Biochemist: The target is the C-terminal domain-containing protein of a TetR family transcriptional regulator from Streptomyces: LLPGGPADHSPVRRLAGFLGRTTGEEYDAISRLWINARHLSRYRPALRDRVAEQEAAWRGRLEGLIREGVERGEFRTPDPSVTTVQILVVLDGLGVHANTDTSGQPTAVTRMAHATAERELGLAEGALSTSAT

The starting binder is a nanobody: EVQLVESGGGVVQPGRSLRLSCAASGFSIGLYDMHWVRQAPGKGLEWIGNIDFIGFIDYNPSLKSLVTISRDDSTNTLYLQMNSLRAEDTAIYYCARSLFGTGPRIEGLDYWGKGTLVTVSS

The predicted pose of the binder on its target:
Amino acid sequence: LLPGGPADHSPVRRLAGFLGRTTGEEYDAISRLWINARHLSRYRPALRDRVAEQEAAWRGRLEGLIREGVERGEFRTPDPSVTTVQILVVLDGLGVHANTDTSGQPTAVTRMAHATAERELGLAEGALSTSAT
Amino acid sequence: EVQLVESGGGVVQPGRSLRLSCAASGFSIGLYDMHWVRQAPGKGLEWIGNIDFIGFIDYNPSLKSLVTISRDDSTNTLYLQMNSLRAEDTAIYYCARSLFGTGPRIEGLDYWGKGTLVTVSS
């Protein structure tokens, strides 16, 4: 669920909305651009610095959401920074496979970012699923 | 075909409020950072703020008290609410897109609308 009105400000719902958006072809195309930027950054110091800066900002915003959820009692984690990196590593891996494999992935694999976040944040299985209704 | 179409501009008296809309097509605005930028007559581009793909909103500190950015994913529309308008807020207002994680960098904006003119005058 995307942020908007007051009813949608819950950290759990915001994280669920974000993760739901990462499971489609449109997101896969975007992740392909980031994969290419990381490769090219090996050869371009200015691009490397920009990629690193953007990834740090990204990490900081997701970590901020997780810390807010801990403060509000919605999440439990001993280390929000580690949890953030765990989720991002899974998303990165999913993006690589979505963009390099010639066939689709089973649902259990495509849901690994959800499952990791649910487990590491002390949530019930399925708590981060996007509402179907 | 990525398109951004701003609307809601016009002539407004000082002290009044105005809401601008940016209708997006060809992409889902929830997967990108969406920005508002303005250009006053004879001036350079001034970044107003953005809403990122997670939903965090950042504002230009000098404008933070005057503006509110919001997004409606169901209509794929970005909004800019401006309050207590002053003559110096007269400008062409643009919405623009960047890849997520780009931040407030104007050079990172890949698609721009045509802009909508806001004129604040008595």

Where do they meet?

Structural biologist: On a mostly helical surface of the target. With each chain numbered sequentially, not by an antibody scheme, CDR1 lies by target R21, E26 and I30, CDR2 by F18, W58 and R61, and CDR3 by L33 and W34. All structures and effects on binding here are computed predictions, not laboratory measurements.

Biochemist: The first trial changes the binder's L to Y at position 31, where leucine rests against target R21, E26, Y27 and I30. What happens?

Structural biologist: It scores far below the start, which remains the parent sequence, our best so far. The binder cannot be placed reliably, so no contacts explain the drop.

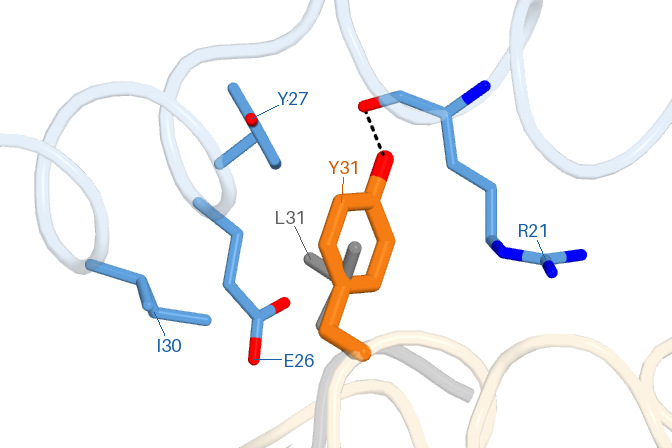
L to Y at position 31 near target R21, E26, Y27 and I30, with the old side chain gray, the new one orange and the target blue. The close-ups each come from a single predicted structure, whose polar contacts are dashed; the text follows the consensus of the predictions, so the two can differ.

Biochemist: Next come F to I at position 53, D to W at 58 and R to Y at 105. F53 touches target F18 and W58, while D58 and R105 form salt bridges with target R61 and E53.

Structural biologist: Together they are predicted to be very harmful, and again no trustworthy complex emerges. Giving up an aromatic ring and the charge pairs may be too much, but the blame cannot be divided.

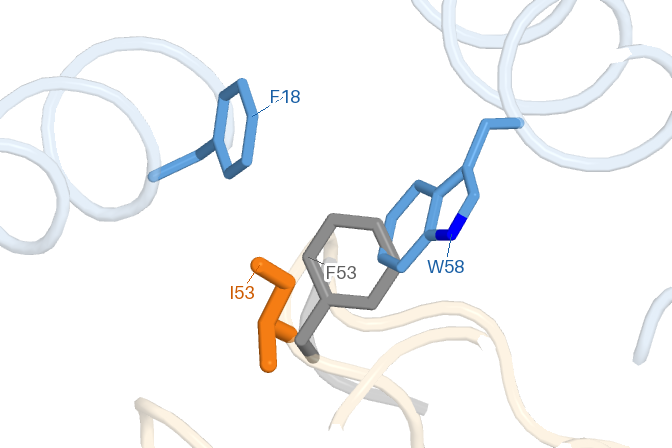
F to I at position 53, beside target F18 and W58.

Biochemist: What about T to S at position 102, where threonine just grazes target Q54?

Structural biologist: That is predicted to be harmless but no gain, so threonine stays. Serine makes no lasting contact, suggesting this CDR3 side chain matters little.

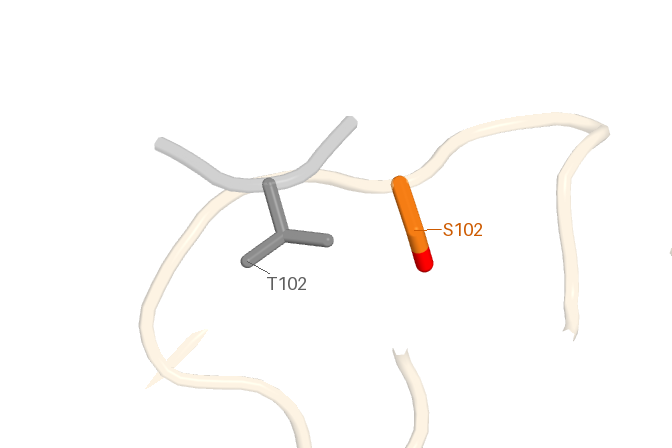
T to S at position 102, with the old binder overlaid on the new pose and no target residue close enough to draw.

Biochemist: And G to F at position 101? That glycine also only brushes target Q54.

Structural biologist: This is expected to help, and it joins the parent sequence. F101 lies against target A57 and R61 and makes a backbone hydrogen bond to Q54. The ring probably covers surface that glycine leaves bare.

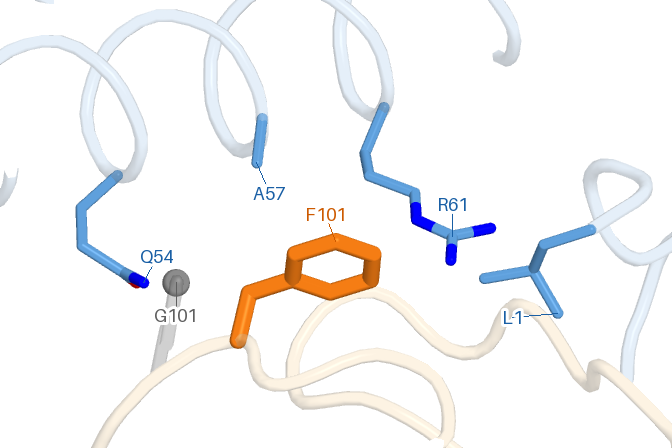
G to F at position 101, with target Q54, A57 and R61.

Biochemist: In CDR2, how does G to E at position 55 fare? The glycine hardly reaches target P6 and R14.

Structural biologist: It scores above the parent sequence and is carried forward. E55 hydrogen-bonds to target H9 and leans on R14, while binder I54 gains a backbone hydrogen bond to R14. A long acidic side chain plausibly suits this polar, basic patch.

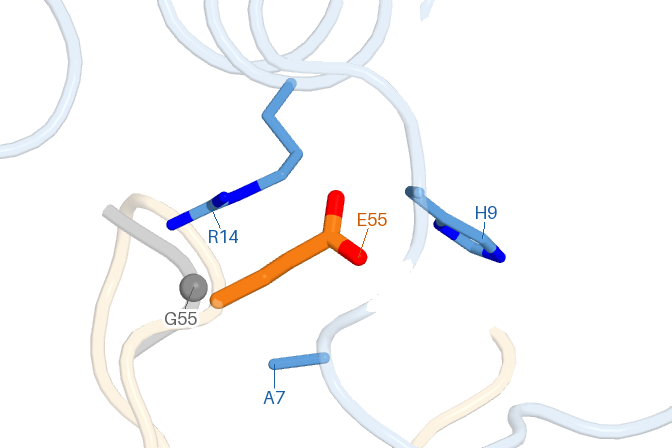
G to E at position 55, with target A7, H9 and R14.

Biochemist: On this background, what does L to Y at position 31 do? Leucine now contacts target R21, E26 and I30.

Structural biologist: It is expected to hurt, so leucine stays. Tyrosine keeps those partners, adds target Y27 and hydrogen-bonds to the backbone of R21. The contacts don't explain the loss, though both trials suggest the larger ring fits less comfortably.

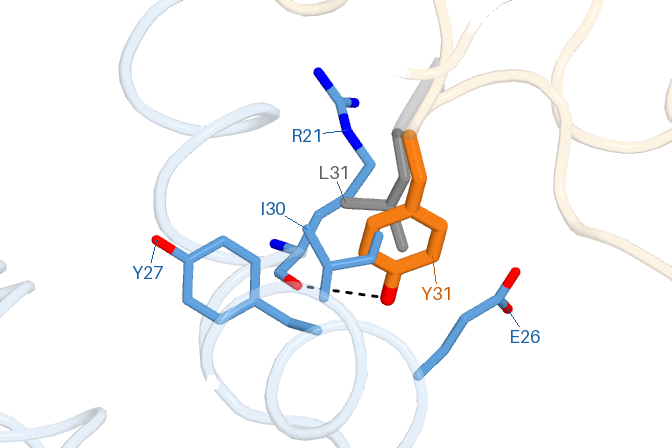
L to Y at position 31, among target R21, E26, Y27 and I30.

Biochemist: What of F to W at position 100, where phenylalanine sits against target W34 and Q54?

Structural biologist: It scores level with the parent sequence and isn't adopted. Tryptophan meets the same residues, so its extra bulk seems tolerated without adding anything.

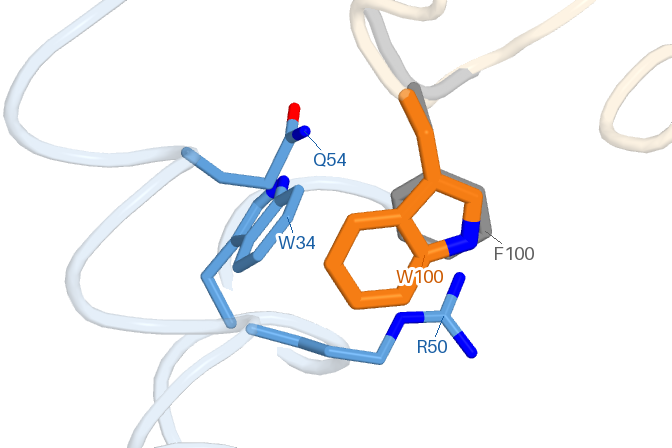
F to W at position 100, near target W34, R50 and Q54.

Biochemist: Then I to D at position 54. Isoleucine contacts target F18, R61 and L65, with its backbone bonded to R14.

Structural biologist: This is predicted to be very harmful, leaving no dependable placement of the binder. Despite the nearby arginines, burying a charge against target F18 and L65 is probably costly.

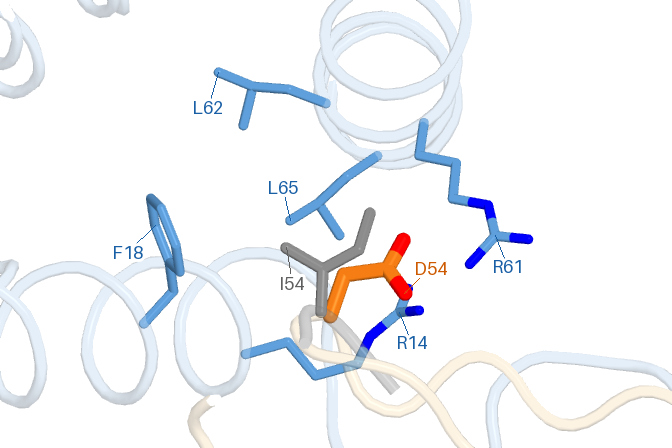
I to D at position 54, with target R14, F18, R61, L62 and L65.

Biochemist: How about F to N at position 100, replacing the ring beside target W34 and Q54?

Structural biologist: That scores below the parent sequence. Asparagine only skims target Q54 and W58. Since tryptophan is tolerated, a broad aromatic surface against W34 appears to be what counts.

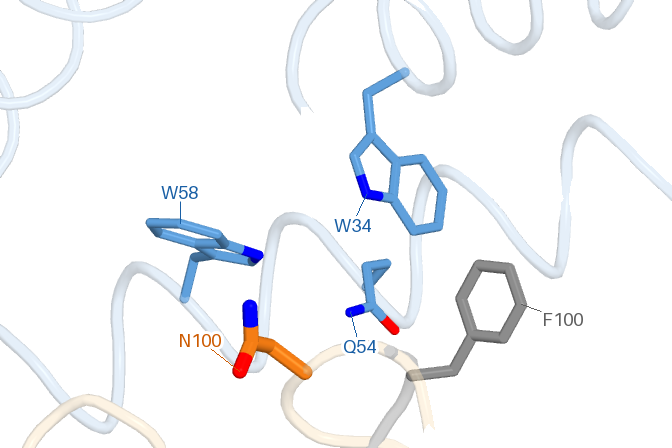
F to N at position 100, near target W34, Q54 and W58.

Biochemist: The next trial combines F to M at position 53, I to L at 54 and F to I at 101. F53 touches target F18, W58 and R61; I54 touches F18, R61 and L65; and F101 touches Q54, A57, W58 and R61.

Structural biologist: The combination is predicted to be helpful, and all three enter the parent sequence. M53 retains target F18 and W58, L54 adds W58 and L62, and I101 retains A57 and R61. Their backbone hydrogen bonds survive. Slimmer neighbours may let leucine settle deeper, but no single change can take the credit.

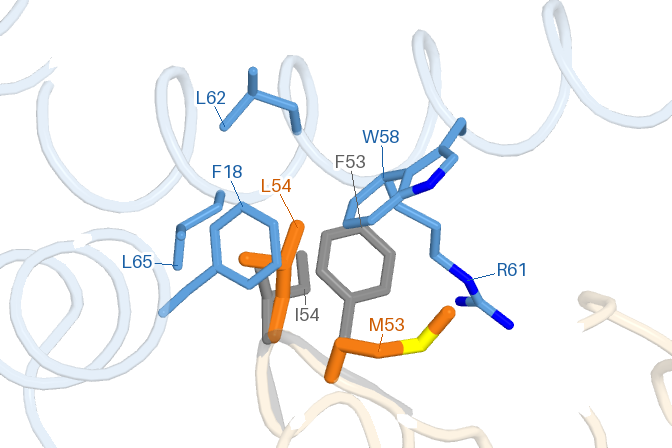
I to L at position 54 and F to M at 53, with target F18, W58, R61, L62 and L65.

Biochemist: Now G to Y at position 30, M to W at 53 and I to E at 101. G30 makes a backbone hydrogen bond to target R21, and the others sit as you just described.

Structural biologist: This set is expected to hurt and is dropped. E101 gains a salt bridge to target R61, but binder positions 30 and 53 both lose their backbone bonds to R21. Those losses may outweigh the new charge pair.

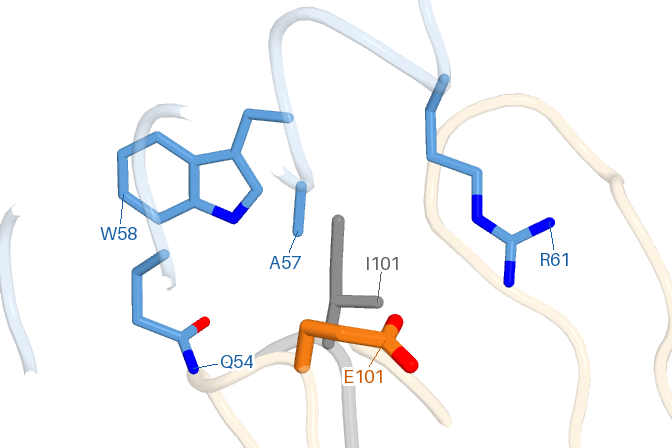
I to E at position 101, with target Q54, A57, W58 and R61.

Biochemist: What follows from L to D at position 99, where leucine leans on target I30?

Structural biologist: It scores below the parent sequence. Aspartate finds no stable partner, the binder shifts, and its I101 loses the hydrogen bond to target Q54. Leucine's hydrophobic contact probably helps position CDR3.

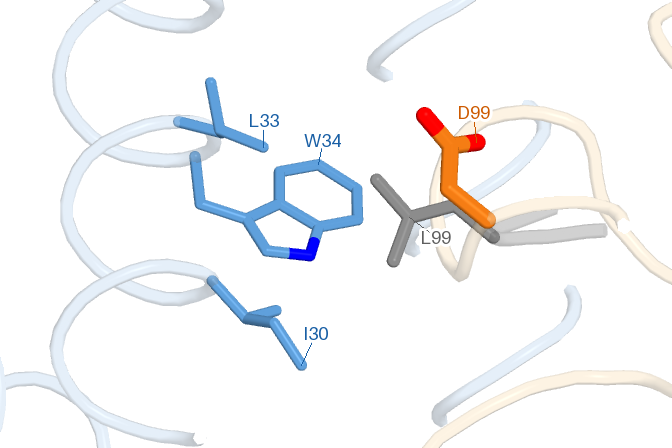
L to D at position 99, near target I30, L33 and W34.

Biochemist: And F to P at position 100, with phenylalanine still against target W34 and Q54?

Structural biologist: Proline is predicted to be harmful. It touches target I30 instead, and binder I101 again loses its backbone bond. Proline lacks the aromatic face and may also bend the loop.

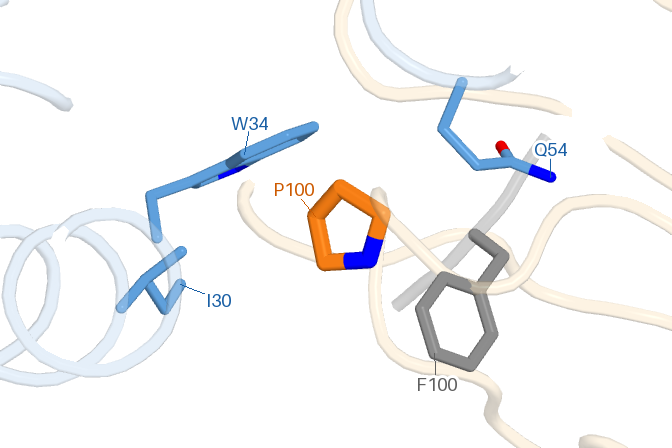
F to P at position 100, near target I30, W34 and Q54.

Biochemist: Consider D to P at position 52, F to Y at 56 and I to V at 57. D52 pairs with target R61, F56 covers R61, G64 and L65, and I57 touches A7.

Structural biologist: The trio scores below the parent sequence. P52 touches target R61 without a salt bridge, Y56 merely brushes R14, and V57 has no consistent contact. CDR2 seems less well seated, though which change is responsible is unclear.

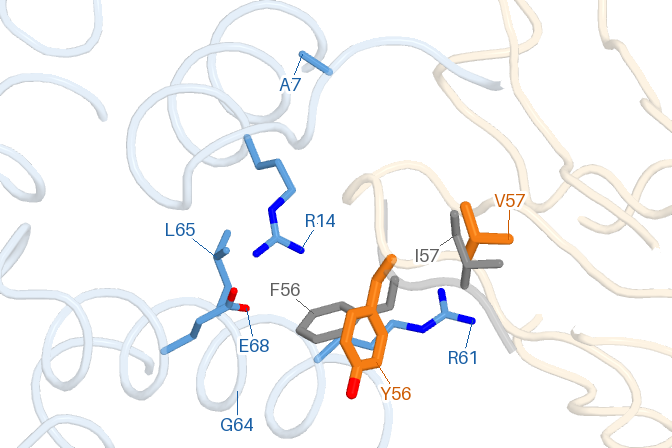
F to Y at position 56 and I to V at 57, with target A7, R14, R61, G64 and L65.

Biochemist: What about G to R at position 30 alone, where glycine's backbone bonds to target R21?

Structural biologist: It is expected to hurt badly. The new arginine presses against target R21, and binder positions 30 and 53 lose their backbone bonds to it. Those bonds also vanish in the trial containing tyrosine here, so bulk may be the problem, compounded by repulsion between positive charges.

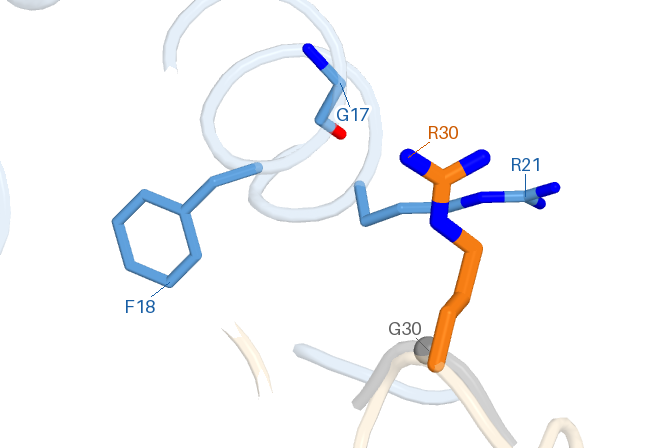
G to R at position 30, beside target G17, F18 and R21.

Biochemist: Take Y to R at position 32, E to Y at 55 and I to Y at 101. Y32 meets target I30, E55 meets H9 and R14, and I101 meets Q54, A57 and R61.

Structural biologist: Together they are predicted to be harmful. Most contacts persist, but Y55 lacks the hydrogen bond to target H9, and Y101 loses A57. Either could contribute; the trial doesn't separate the three changes.

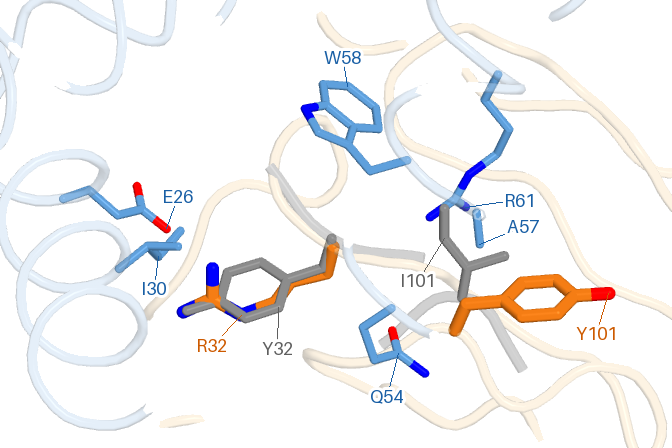
I to Y at position 101 and Y to R at 32, with target E26, I30, Q54, A57 and R61.

Biochemist: And L to Q at position 54? Leucine sits among target F18, W58, R61, L62 and L65.

Structural biologist: It scores far below the parent sequence. Glutamine hydrogen-bonds to the backbone of target L62 but loses W58 and L65. As with aspartate, a polar group seems ill suited to this hydrophobic pocket.

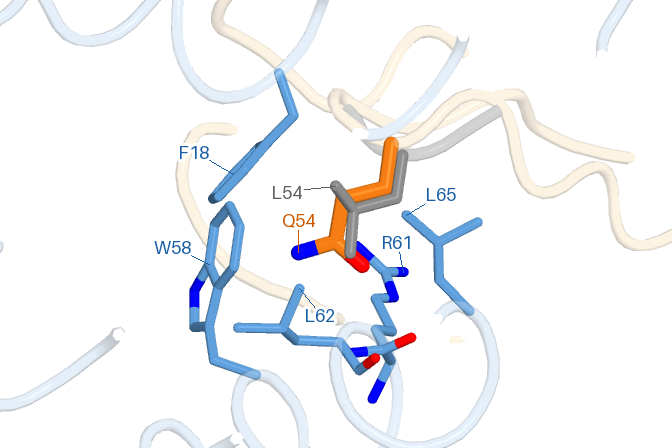
L to Q at position 54, among target F18, W58, R61, L62 and L65.

Biochemist: Which design comes out best overall?

Structural biologist: The one carrying M53, L54, E55 and I101. It scores far above the start, with a confidently predicted interface: EVQLVESGGGVVQPGRSLRLSCAASGFSIGLYDMHWVRQAPGKGLEWIGNIDMLEFIDYNPSLKSLVTISRDDSTNTLYLQMNSLRAEDTAIYYCARSLFITGPRIEGLDYWGKGTLVTVSS

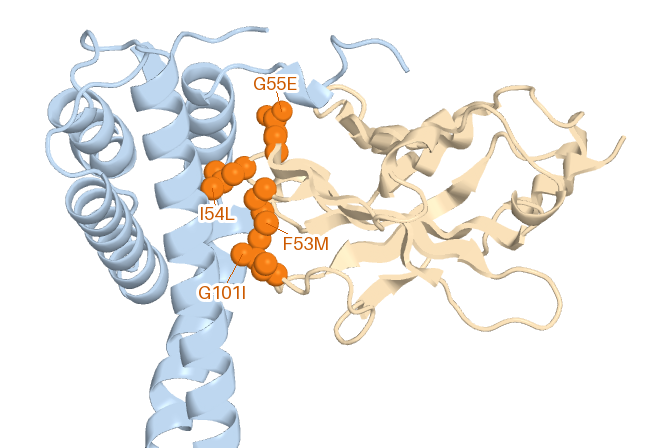
The whole final complex, with the target pale blue, the binder pale orange and side chains that differ from the start as orange spheres.

Biochemist: So what does this target want from a binder?

Structural biologist: The predictions favor a hydrophobic centre in CDR2, with binder M53 and L54 against target F18 and W58, and binder F56 over L65. Acidic side chains surround it: binder D52 and D58 pair with target R61, and E55 reaches H9 and R14. In CDR3, they favor leucine at 99 against target I30, an aromatic ring at 100 against W34, and a hydrophobic side chain at 101 over A57 and R61. In CDR1, they favor glycine at 30, its backbone bonded to target R21, and leucine at 31.

They argue against polar or charged residues at binder position 54, arginine at 30, tyrosine at 31, aspartate at 99 and losing the aromatic ring at 100. A new hydrogen bond or salt bridge is not expected to be enough when it comes at the cost of the existing fit.